# Fitting an antibody to an Lrp/AsnC family regulator

How does an antibody grip a surface where small, nonpolar side chains lie close to acidic ones? Nonpolar patches call for close packing, while polar groups need partners to replace the water they lose. That is the problem posed by this mostly helical site on an Lrp/AsnC family leucine-responsive transcriptional regulator from Pseudomonadota. All complexes here are computer models, and the binding outcomes are predicted from them rather than measured.

Target sequence: MRPPVLDMFDLRILRELQEDGRLTNAELSERIGLSPSPCLRRTRRLEEEGLIAGYQARLGAPRLGLGVLAFIQVHLERQVDAAARDFEAAVLALPQVIACYSVTGDSDYLLHVVCEDLEGFAHFAHDILMGLPGVRGVRSSLALKRVKESQRLPLDHLRAVPASPDSAAEKLGNDSHGSKRRP

Starting antibody Fv: VH: QVQLVESGPEMRKPGESLKISCKTSGYTFTNRFIAWVRQLPGKGLQWMGIIYPGNGFARYHPSVQGHVTMSTDSSLTTAYLQWSSLKASDTGIYYCARVEPLMYGSSVLDSWGQGTLVTVSS VL: DIQLTQSPDSLAVSLGERATINCKSSQSLVYGSYGINYLAWYQHKSGQPPKLLFFWASNRFSGVSDRFSGSGSGTDFTLTIDNLQAEDVALYYCQHSNYNLINFGQGTKLEIK

Computed backbone of the complex, before any changes:
């Protein structure tokens, strides 16, 4: 898989928006050194290409009454390929499962789960999850301490290509009198 | 605003095929199950099945298993219900509904289509 | 399989009075000790699609009038409509609201006396 081809302005947009997704186009353009119009065009292109996957508020789960964070390993019955598809479909109907990964190793899936309290977690794990199609067993690890929960992706592996001729034209709105266009 | 818009009324003879549609909008089509629910003459609501557009998983009520087929087209955000051979006993109103998952494995039907009347008679 | 039996099959209630609709399940709809009841209520007016009224037996869905209330636990559930209005004439259904198993009660017809 080859990394995407981005110029220096594209990388700056990604870095700035990942720190503050509520920046207006005007604020973003000032931070990266482009006029508002080319900044918006580039940002939309990054969105269309999927490099910016979306914008969402980050919610503080404990303050919202979701006091249990858990990671659950799931083992399915081996003889049934359809069980994996049935299990995955069932998991999509479980809002407490905020991530589910098919994994290598001794278990088939690793689930990232939030619940209100320990009684809710016990119900979820034993009464709901164990009852899903093809589930043979679960092994749970409760989070005791949130040591690091960064949503910031490292981008240093990306290499900027030289700025295109369009980028040179995009700077024309940065004269000393600053005829800025609002977003 | 979530909307489910079903295809119009259909009249058929026993043994004919039929495919009805449920066009969705206002949410990410691949992130929710679609349920089909029917109301036969003089009867209450009967669940027929659910389908997940994201991967095509479908589960049918035993009374319609093998008689109907559910499918989806994600590019059109549309769910389909299809008979290869209609019976007179299929006459009724057919609803599609969005399945909204709640915590702890509970699910509800929070948005419904307007219903498709299917009439099967000689 | 879980069977839901509603009572009565129909009832007529005077405007402004209280209507009471019962739903009985063949098995408990409370799984484990957490206390969640897997039951929903729907209203189905003539010529309209059904509407969700309650989930988890007693939790009112958005936009549902506070004249409606849901109660009960385990195997016995009740939908209550206070201060009955003409627009409340409908069929009412309880439903086992589990992702894996979706069954409706047979319905209760509510009319104005």
């Amino acid at each position: 898989m080859r990394p995407p081809v981005l110029d220096m302005f594209d990388l700056r947009i990604l870095r700035e928006l990942q720190e503050d997704g509520r920046l207006t186009n005007a604020e973003l353009s000032e931070r990266i050194g482009l006029s508002p119009s080319p900044c918006l065009r580039r940002t939309r292109r990054l969105e269309e290409e999927g490099l910016i996957a979306g914008y969402q508020a980050r919610l503080g789960a404990p303050r919202l009454g979701l006091g249990v964070l858990a990671f659950i390993q799931v083992h399915l019955e081996r003889q049934v390929d359809a069980a994996a598809r049935d299990f995955e479909a069932a998991v999509l109907a479980l809002p407490q499962v905020i991530a589910c990964y098919s994994v290598t190793g001794d278990s088939d899936y690793l689930l990232h789960v939030v619940c209100e309290d320990l009684e809710g977690f016990a119900h979820f794990a034993h009464d709901i999850l164990m009852g899903l199609p093809g589930v043979r067993g679960v092994r749970s690890s409760l989070a005791l301490k949130r040591v690091k929960e960064s949503q910031r992706l490292p981008l240093d592996h990306l290499r900027a290509v030289p700025a295109s001729p369009d980028s040179a034209a995009e700077k024309l709105g940065n004269d000393s009198h600053g005829s800025k266009r609002r977003p | 605003q979530v909307q489910l818009v079903e295809s119009g009324p259909e009249m058929r003879k026993p043994g004919e095929s039929l495919k009805i549609s449920c066009k969705t909008s206002g949410y990410t089509f691949t992130n929710r199950f679609i349920a089909w629910v029917r109301q036969l003459p003089g009867k209450g609501l009967q669940w027929m099945g659910i389908i997940y557009p994201g991967n095509g998983f479908a589960r049918y009520h035993p009374s319609v298993q093998g008689h109907v087929t559910m499918s989806t087209d994600s590019s059109l955000t549309t769910a389909y219900l299809q008979w290869s051979s209609l019976k007179a006993s299929d006459t009724g109103i057919y609803y599609c509904a969005r399945v909204e998952p709640l915590m702890y494995g509970s699910s509800v039907l929070d948005s419904w289509g307007q219903g498709t009347l299917v009439t099967v008679s000689s | 399989d879980i069977q839901l039996t509603q009572s009565p099959d129909s009832l007529a209630v005077s405007l402004g009075e209280r209507a009471t609709i019962n739903c009985k399940s063949s098995q408990s709809l409370v799984y484990g000790s957490y206390g969640i009841n897997y039951l929903a209520w729907y209203q189905h007016k003539s010529g309209q699609p059904p509407k969700l009224l309650f989930f988890w037996a007693s939790n009112r869905f958005s936009g549902v009038s506070d004249r409606f209330s849901g109660s009960g636990s385990g195997t016995d559930f009740t939908l209550t409509i206070d201060n009955l209005q003409a627009e409340d004439v409908a069929l009412y259904y309880c439903q086992h609201s589990n992702y894996n198993l979706i069954n409706f009660g047979q319905g209760t017809k509510l009319e104005i006396k």

Antibody residues are marked heavy or light and numbered sequentially along each chain, and all other residues belong to the target. Each variant makes one substitution in the baseline, the best design so far, and is compared with it.

## Light S33Y

Light S33, in CDR-L1, only grazes D127. What happens when a large aromatic residue replaces it?

Result: The modelled interaction gets much weaker, and no reliable binding pose emerges. There may be too little room for a ring here. The serine stays.

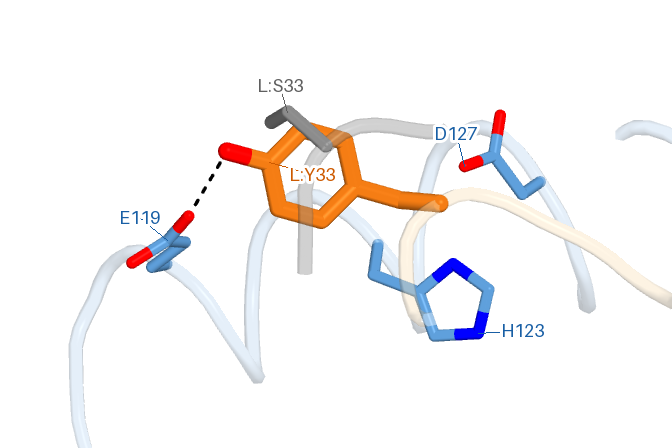
Light S33Y near target E119, H123 and D127, with the old side chain gray, the new one orange and target residues blue. Only one of the repeated predictions is pictured each time, with dashes for its possible hydrogen bonds; only those that persist from model to model count as bonds in the text.

## Light Y34K

Light Y34, also in CDR-L1, hydrogen-bonds to E116 and lies against E119, G120 and H123. How does lysine fare among these acidic neighbors?

Result: The predicted loss is large, with no dependable placement of the antibody. A positive charge apparently cannot replace a flat ring and its hydroxyl, so the baseline stands.

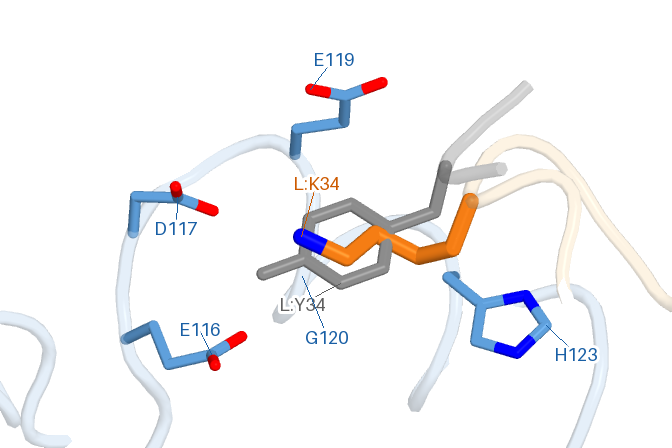
Light Y34K beside target E116, D117, E119, G120 and H123.

## Light Y38F

Light Y38, in CDR-L1, hydrogen-bonds to H123. What follows from removing its hydroxyl?

Result: Binding is predicted to be greatly impaired, and the pose becomes uncertain. Phenylalanine cannot make the side-chain hydrogen bond, which may help position the loop. Tyrosine is retained.

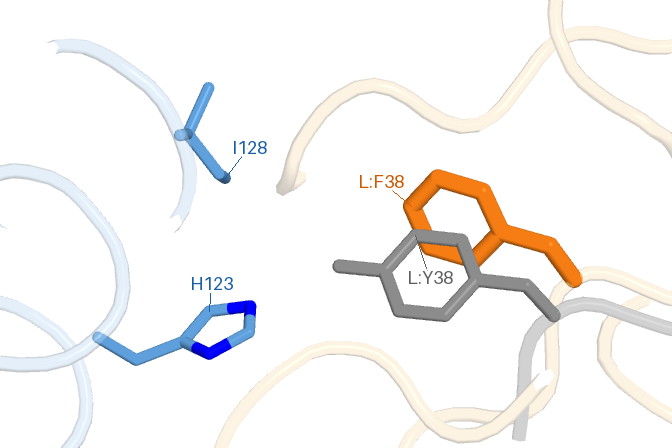
Light Y38F with target H123 and I128.

## Light Y99F

Light Y99, in CDR-L3, rests on A90 and A93. What does removing a hydroxyl do here?

Result: The modelled interaction gets stronger, and this variant becomes the baseline. Light F99 touches the same alanines, so the contacts alone do not explain the gain. Plausibly, their methyl groups suit a nonpolar ring better than a hydroxyl with no target partner.

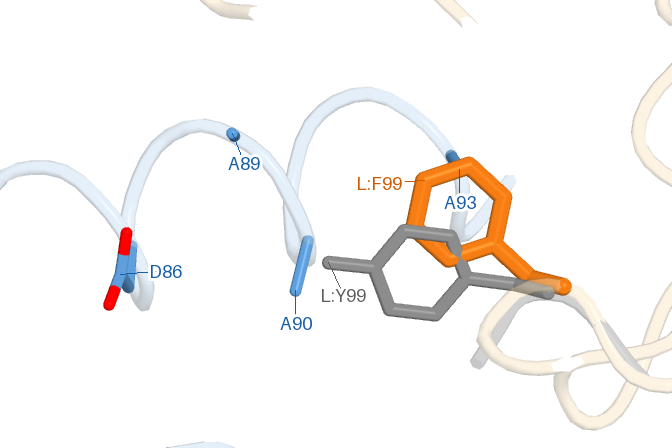
Light Y99F beside target D86, A89, A90 and A93.

## Light Y38H

Can histidine, a smaller polar ring, take over the hydrogen bond from light Y38 to H123?

Result: A large loss is predicted, without a trustworthy pose. Histidine can form hydrogen bonds, but perhaps lacks the reach or geometry for this one. The baseline is unchanged.

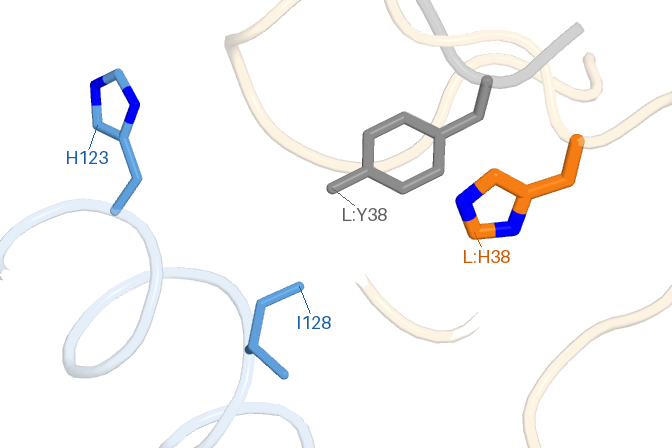
Light Y38H with target H123 and I128.

## Light Y38P

Proline replaces light Y38, the partner of H123, with a compact ring that constrains the backbone. How does the interface respond?

Result: The substitution is predicted to impair binding and is dropped. Light P38 makes no lasting target contact, and the interface shifts. Light Y31 now packs against H123, light F99 reaches L132, and light N100 hydrogen-bonds to the backbone of A89. Meanwhile heavy F33 leaves A89, and heavy Y104 loses its backbone hydrogen bond to Q96 and its packing on G120. The new contacts may partly offset losing the tyrosine, which could explain why proline costs less than phenylalanine or histidine.

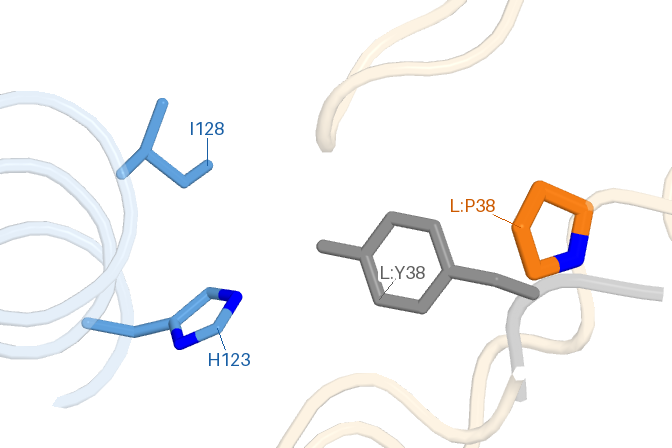
Light Y38P with target H123 and I128.

## Light Y34F

In the current baseline, light Y34 hydrogen-bonds to both E116 and D117 while covering E119, G120 and H123. What happens with the ring alone?

Result: The modelled interaction weakens sharply, leaving no convincing pose. The hydroxyl's link to the acidic loop probably matters, since phenylalanine preserves the rest of the side chain. Tyrosine stays.

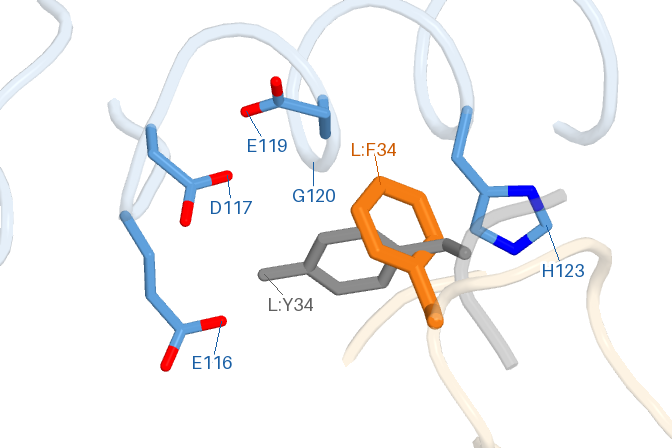
Light Y34F, overlaid on the baseline pose, beside target E116, D117, E119, G120 and H123.

## Heavy M103N

Heavy M103, in CDR-H3, lies against Q96 and E116. How does a polar amide compare beside these polar residues?

Result: This is a large predicted loss, and methionine is kept. Heavy N103 packs against Q96 and hydrogen-bonds to it, but no longer touches E116. The new bond seemingly cannot repay the lost reach and the cost of shedding water from an amide.

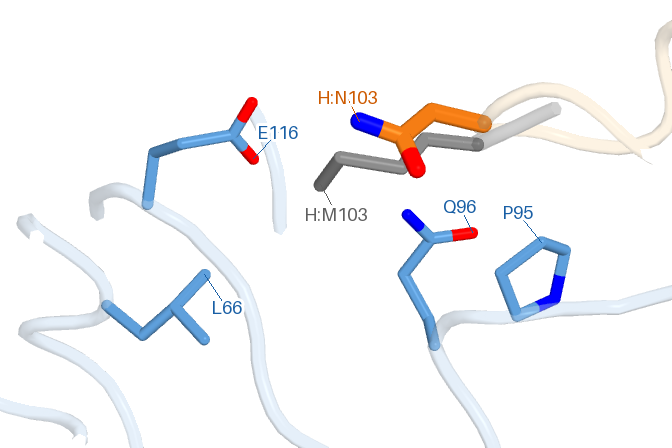
Heavy M103N near target L66, P95, Q96 and E116.

## Heavy Y52F

Heavy Y52, in CDR-H2, leans on L92. What is the effect of making its ring wholly nonpolar?

Result: The modelled interaction gets weaker, so the baseline holds. Heavy F52 still meets L92, and the contacts offer no explanation. The hydroxyl might interact with water or support the antibody's own loops.

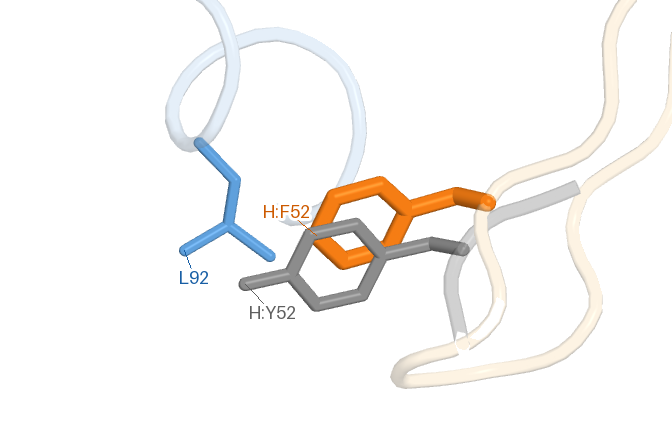
Heavy Y52F beside target L92.

## Heavy Y52N

What if the ring of heavy Y52, which rests on L92, gives way to a short amide?

Result: Predicted binding falls steeply, and the model finds no secure pose. Asparagine probably offers leucine too little nonpolar surface. The variant is set aside.

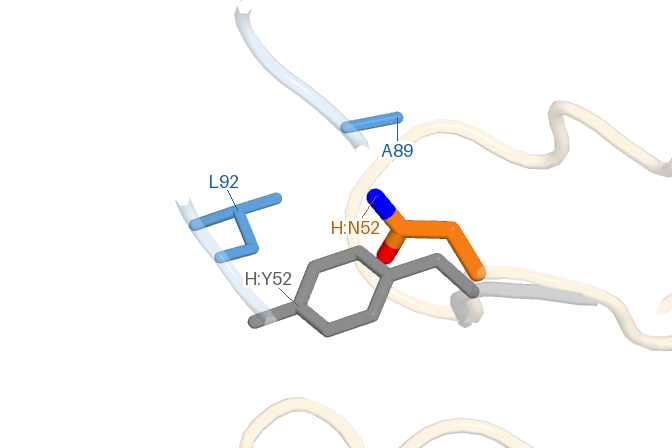
Heavy Y52N, overlaid on the baseline pose, near target A89 and L92.

## Light Y34S

Light Y34 bonds to E116 and D117 and packs against E119, G120 and H123. What happens with a hydroxyl but no ring?

Result: The substitution is predicted to impair binding severely, with the pose unresolved, and is discarded. Serine is probably too short to reach the acids or cover the helix. Taken with lysine and phenylalanine, this suggests that the position needs ring and hydroxyl together.

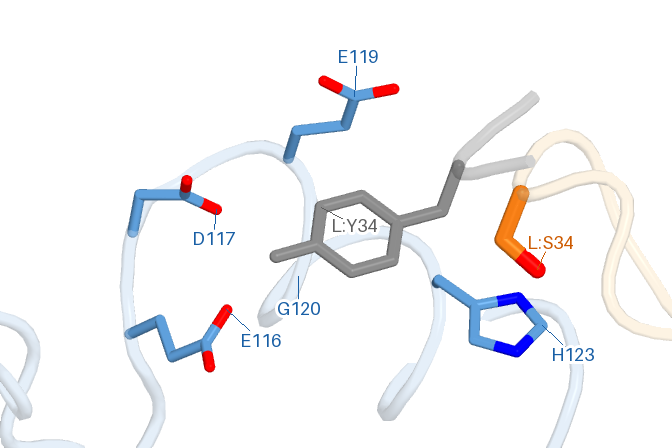
Light Y34S beside target E116, D117, E119, G120 and H123.

## Heavy Y52I

How does branched, aliphatic isoleucine compare with heavy Y52 as a partner for L92?

Result: The predicted loss is large and no reliable pose is found, so tyrosine remains. Being nonpolar is apparently not enough. Phenylalanine is the least damaging replacement tried, which points to a need for aromatic shape or reach.

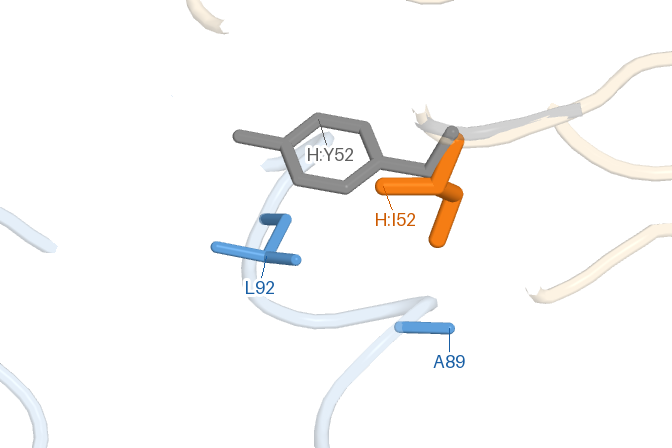
Heavy Y52I, overlaid on the baseline pose, near target A89 and L92.

## Heavy G105L

Heavy G105, in CDR-H3, just brushes L94 and I128. What follows from adding a leucine side chain at the expense of backbone flexibility?

Result: A gain is predicted, and this variant, which retains light F99, becomes the baseline. Heavy L105 nestles against A90, A93, L94 and I128, and heavy Y104 gains packing on E116 and I128. Heavy P101 loses contact with P95, and light Y31 loses its backbone hydrogen bond to H123. Filling a nonpolar hollow likely outweighs those costs.

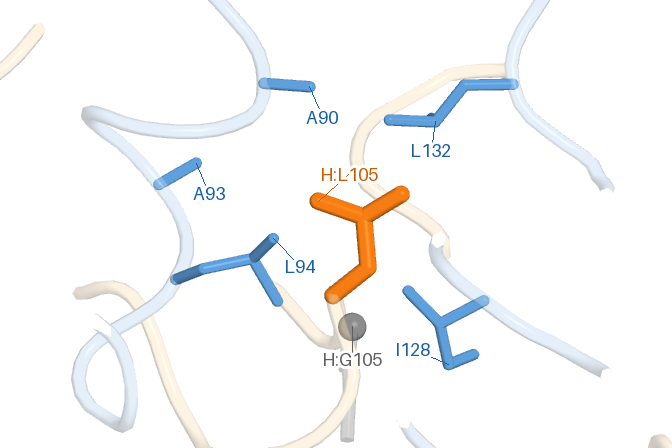
Heavy G105L among target A90, A93, L94, I128 and L132.

## Heavy P101K

Heavy P101, in CDR-H3, sits against A93. How does a long, flexible, charged residue fare there?

Result: The modelled interaction becomes far weaker, with no credible pose. Lysine may put charge against a nonpolar patch, or loosen a loop that proline shapes. Proline is kept.

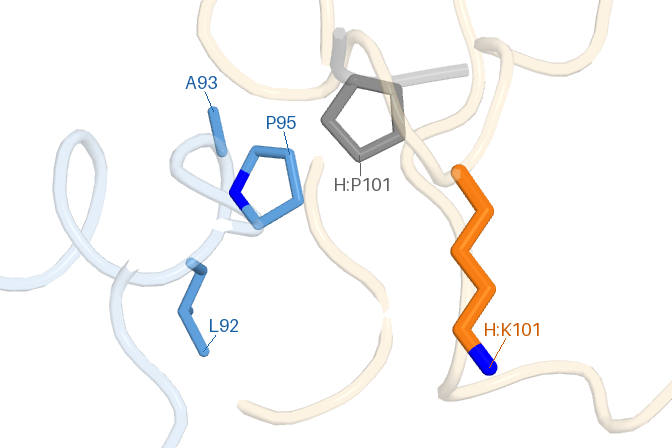
Heavy P101K, overlaid on the baseline pose, near target L92, A93 and P95.

## Heavy L105F

Heavy L105 contacts A90, A93, L94 and I128. What does a larger, aromatic side chain do in this space?

Result: Binding is predicted to suffer greatly, and the antibody's placement becomes uncertain. The hollow that glycine leaves unfilled seems too tight, or wrongly shaped, for a rigid ring. Leucine stays.

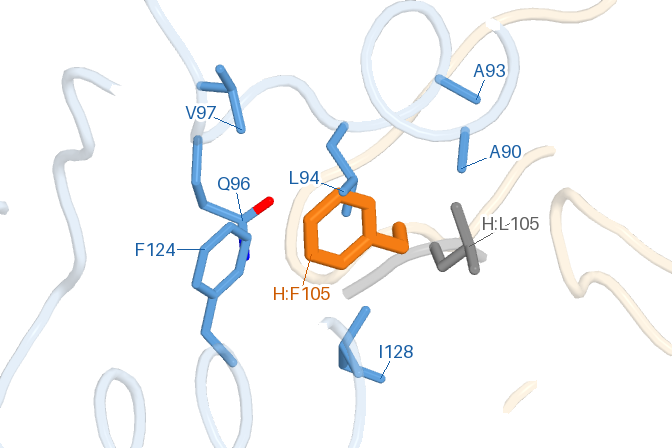
Heavy L105F, overlaid on the baseline pose, among target A90, A93, L94, Q96, V97, F124 and I128.

## What this target wants from a binder

The best design overall carries light Y99F and heavy G105L. It is predicted to bind far better than the starting antibody, and its interface is modelled with confidence.

Final antibody Fv: VH: QVQLVESGPEMRKPGESLKISCKTSGYTFTNRFIAWVRQLPGKGLQWMGIIYPGNGFARYHPSVQGHVTMSTDSSLTTAYLQWSSLKASDTGIYYCARVEPLMYLSSVLDSWGQGTLVTVSS VL: DIQLTQSPDSLAVSLGERATINCKSSQSLVYGSYGINYLAWYQHKSGQPPKLLFFWASNRFSGVSDRFSGSGSGTDFTLTIDNLQAEDVALYYCQHSNFNLINFGQGTKLEIK

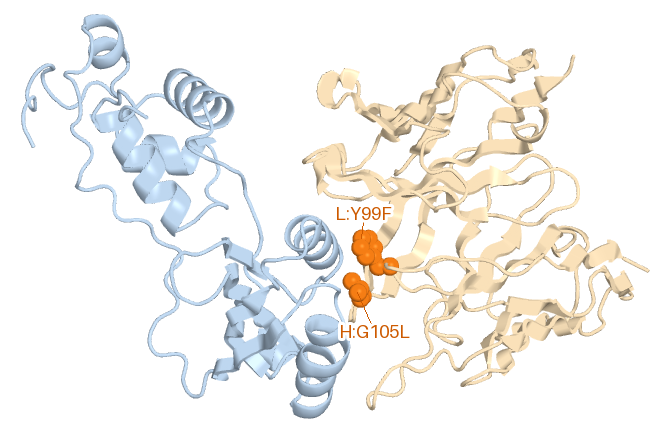
The whole final complex, with the target pale blue, the antibody pale orange and side chains that differ from the start as orange spheres.

On the nonpolar patch, the predictions favor closely fitted nonpolar side chains: light F99 over A89, A90 and A93, heavy L105 reaching L94 and I128, and heavy P101 against A93. At L92 they favor the aromatic heavy Y52, hydroxyl included.

On the polar side, they favor light Y34, whose ring covers the helix around G120 while its hydroxyl bonds to E116, and the long heavy M103 across Q96 and E116. Tyrosine is also preferred at light 38, although its early bond to H123 is not among the final model's contacts. Small light S33 ends up bonding to D127 through its backbone. Heavy Y104 spans Q96, E116, H123, F124 and I128, and heavy F33 and F57 pack near A89, but none of these three is tested by substitution.

The predictions argue against bulky rings at light 33 and heavy 105, lysine at light 34 and heavy 101, and short polar replacements for residues that pack. They favor judging each tyrosine by its surroundings, since removing the hydroxyl helps over the alanines at light 99 but hurts at light 34, light 38 and heavy 52.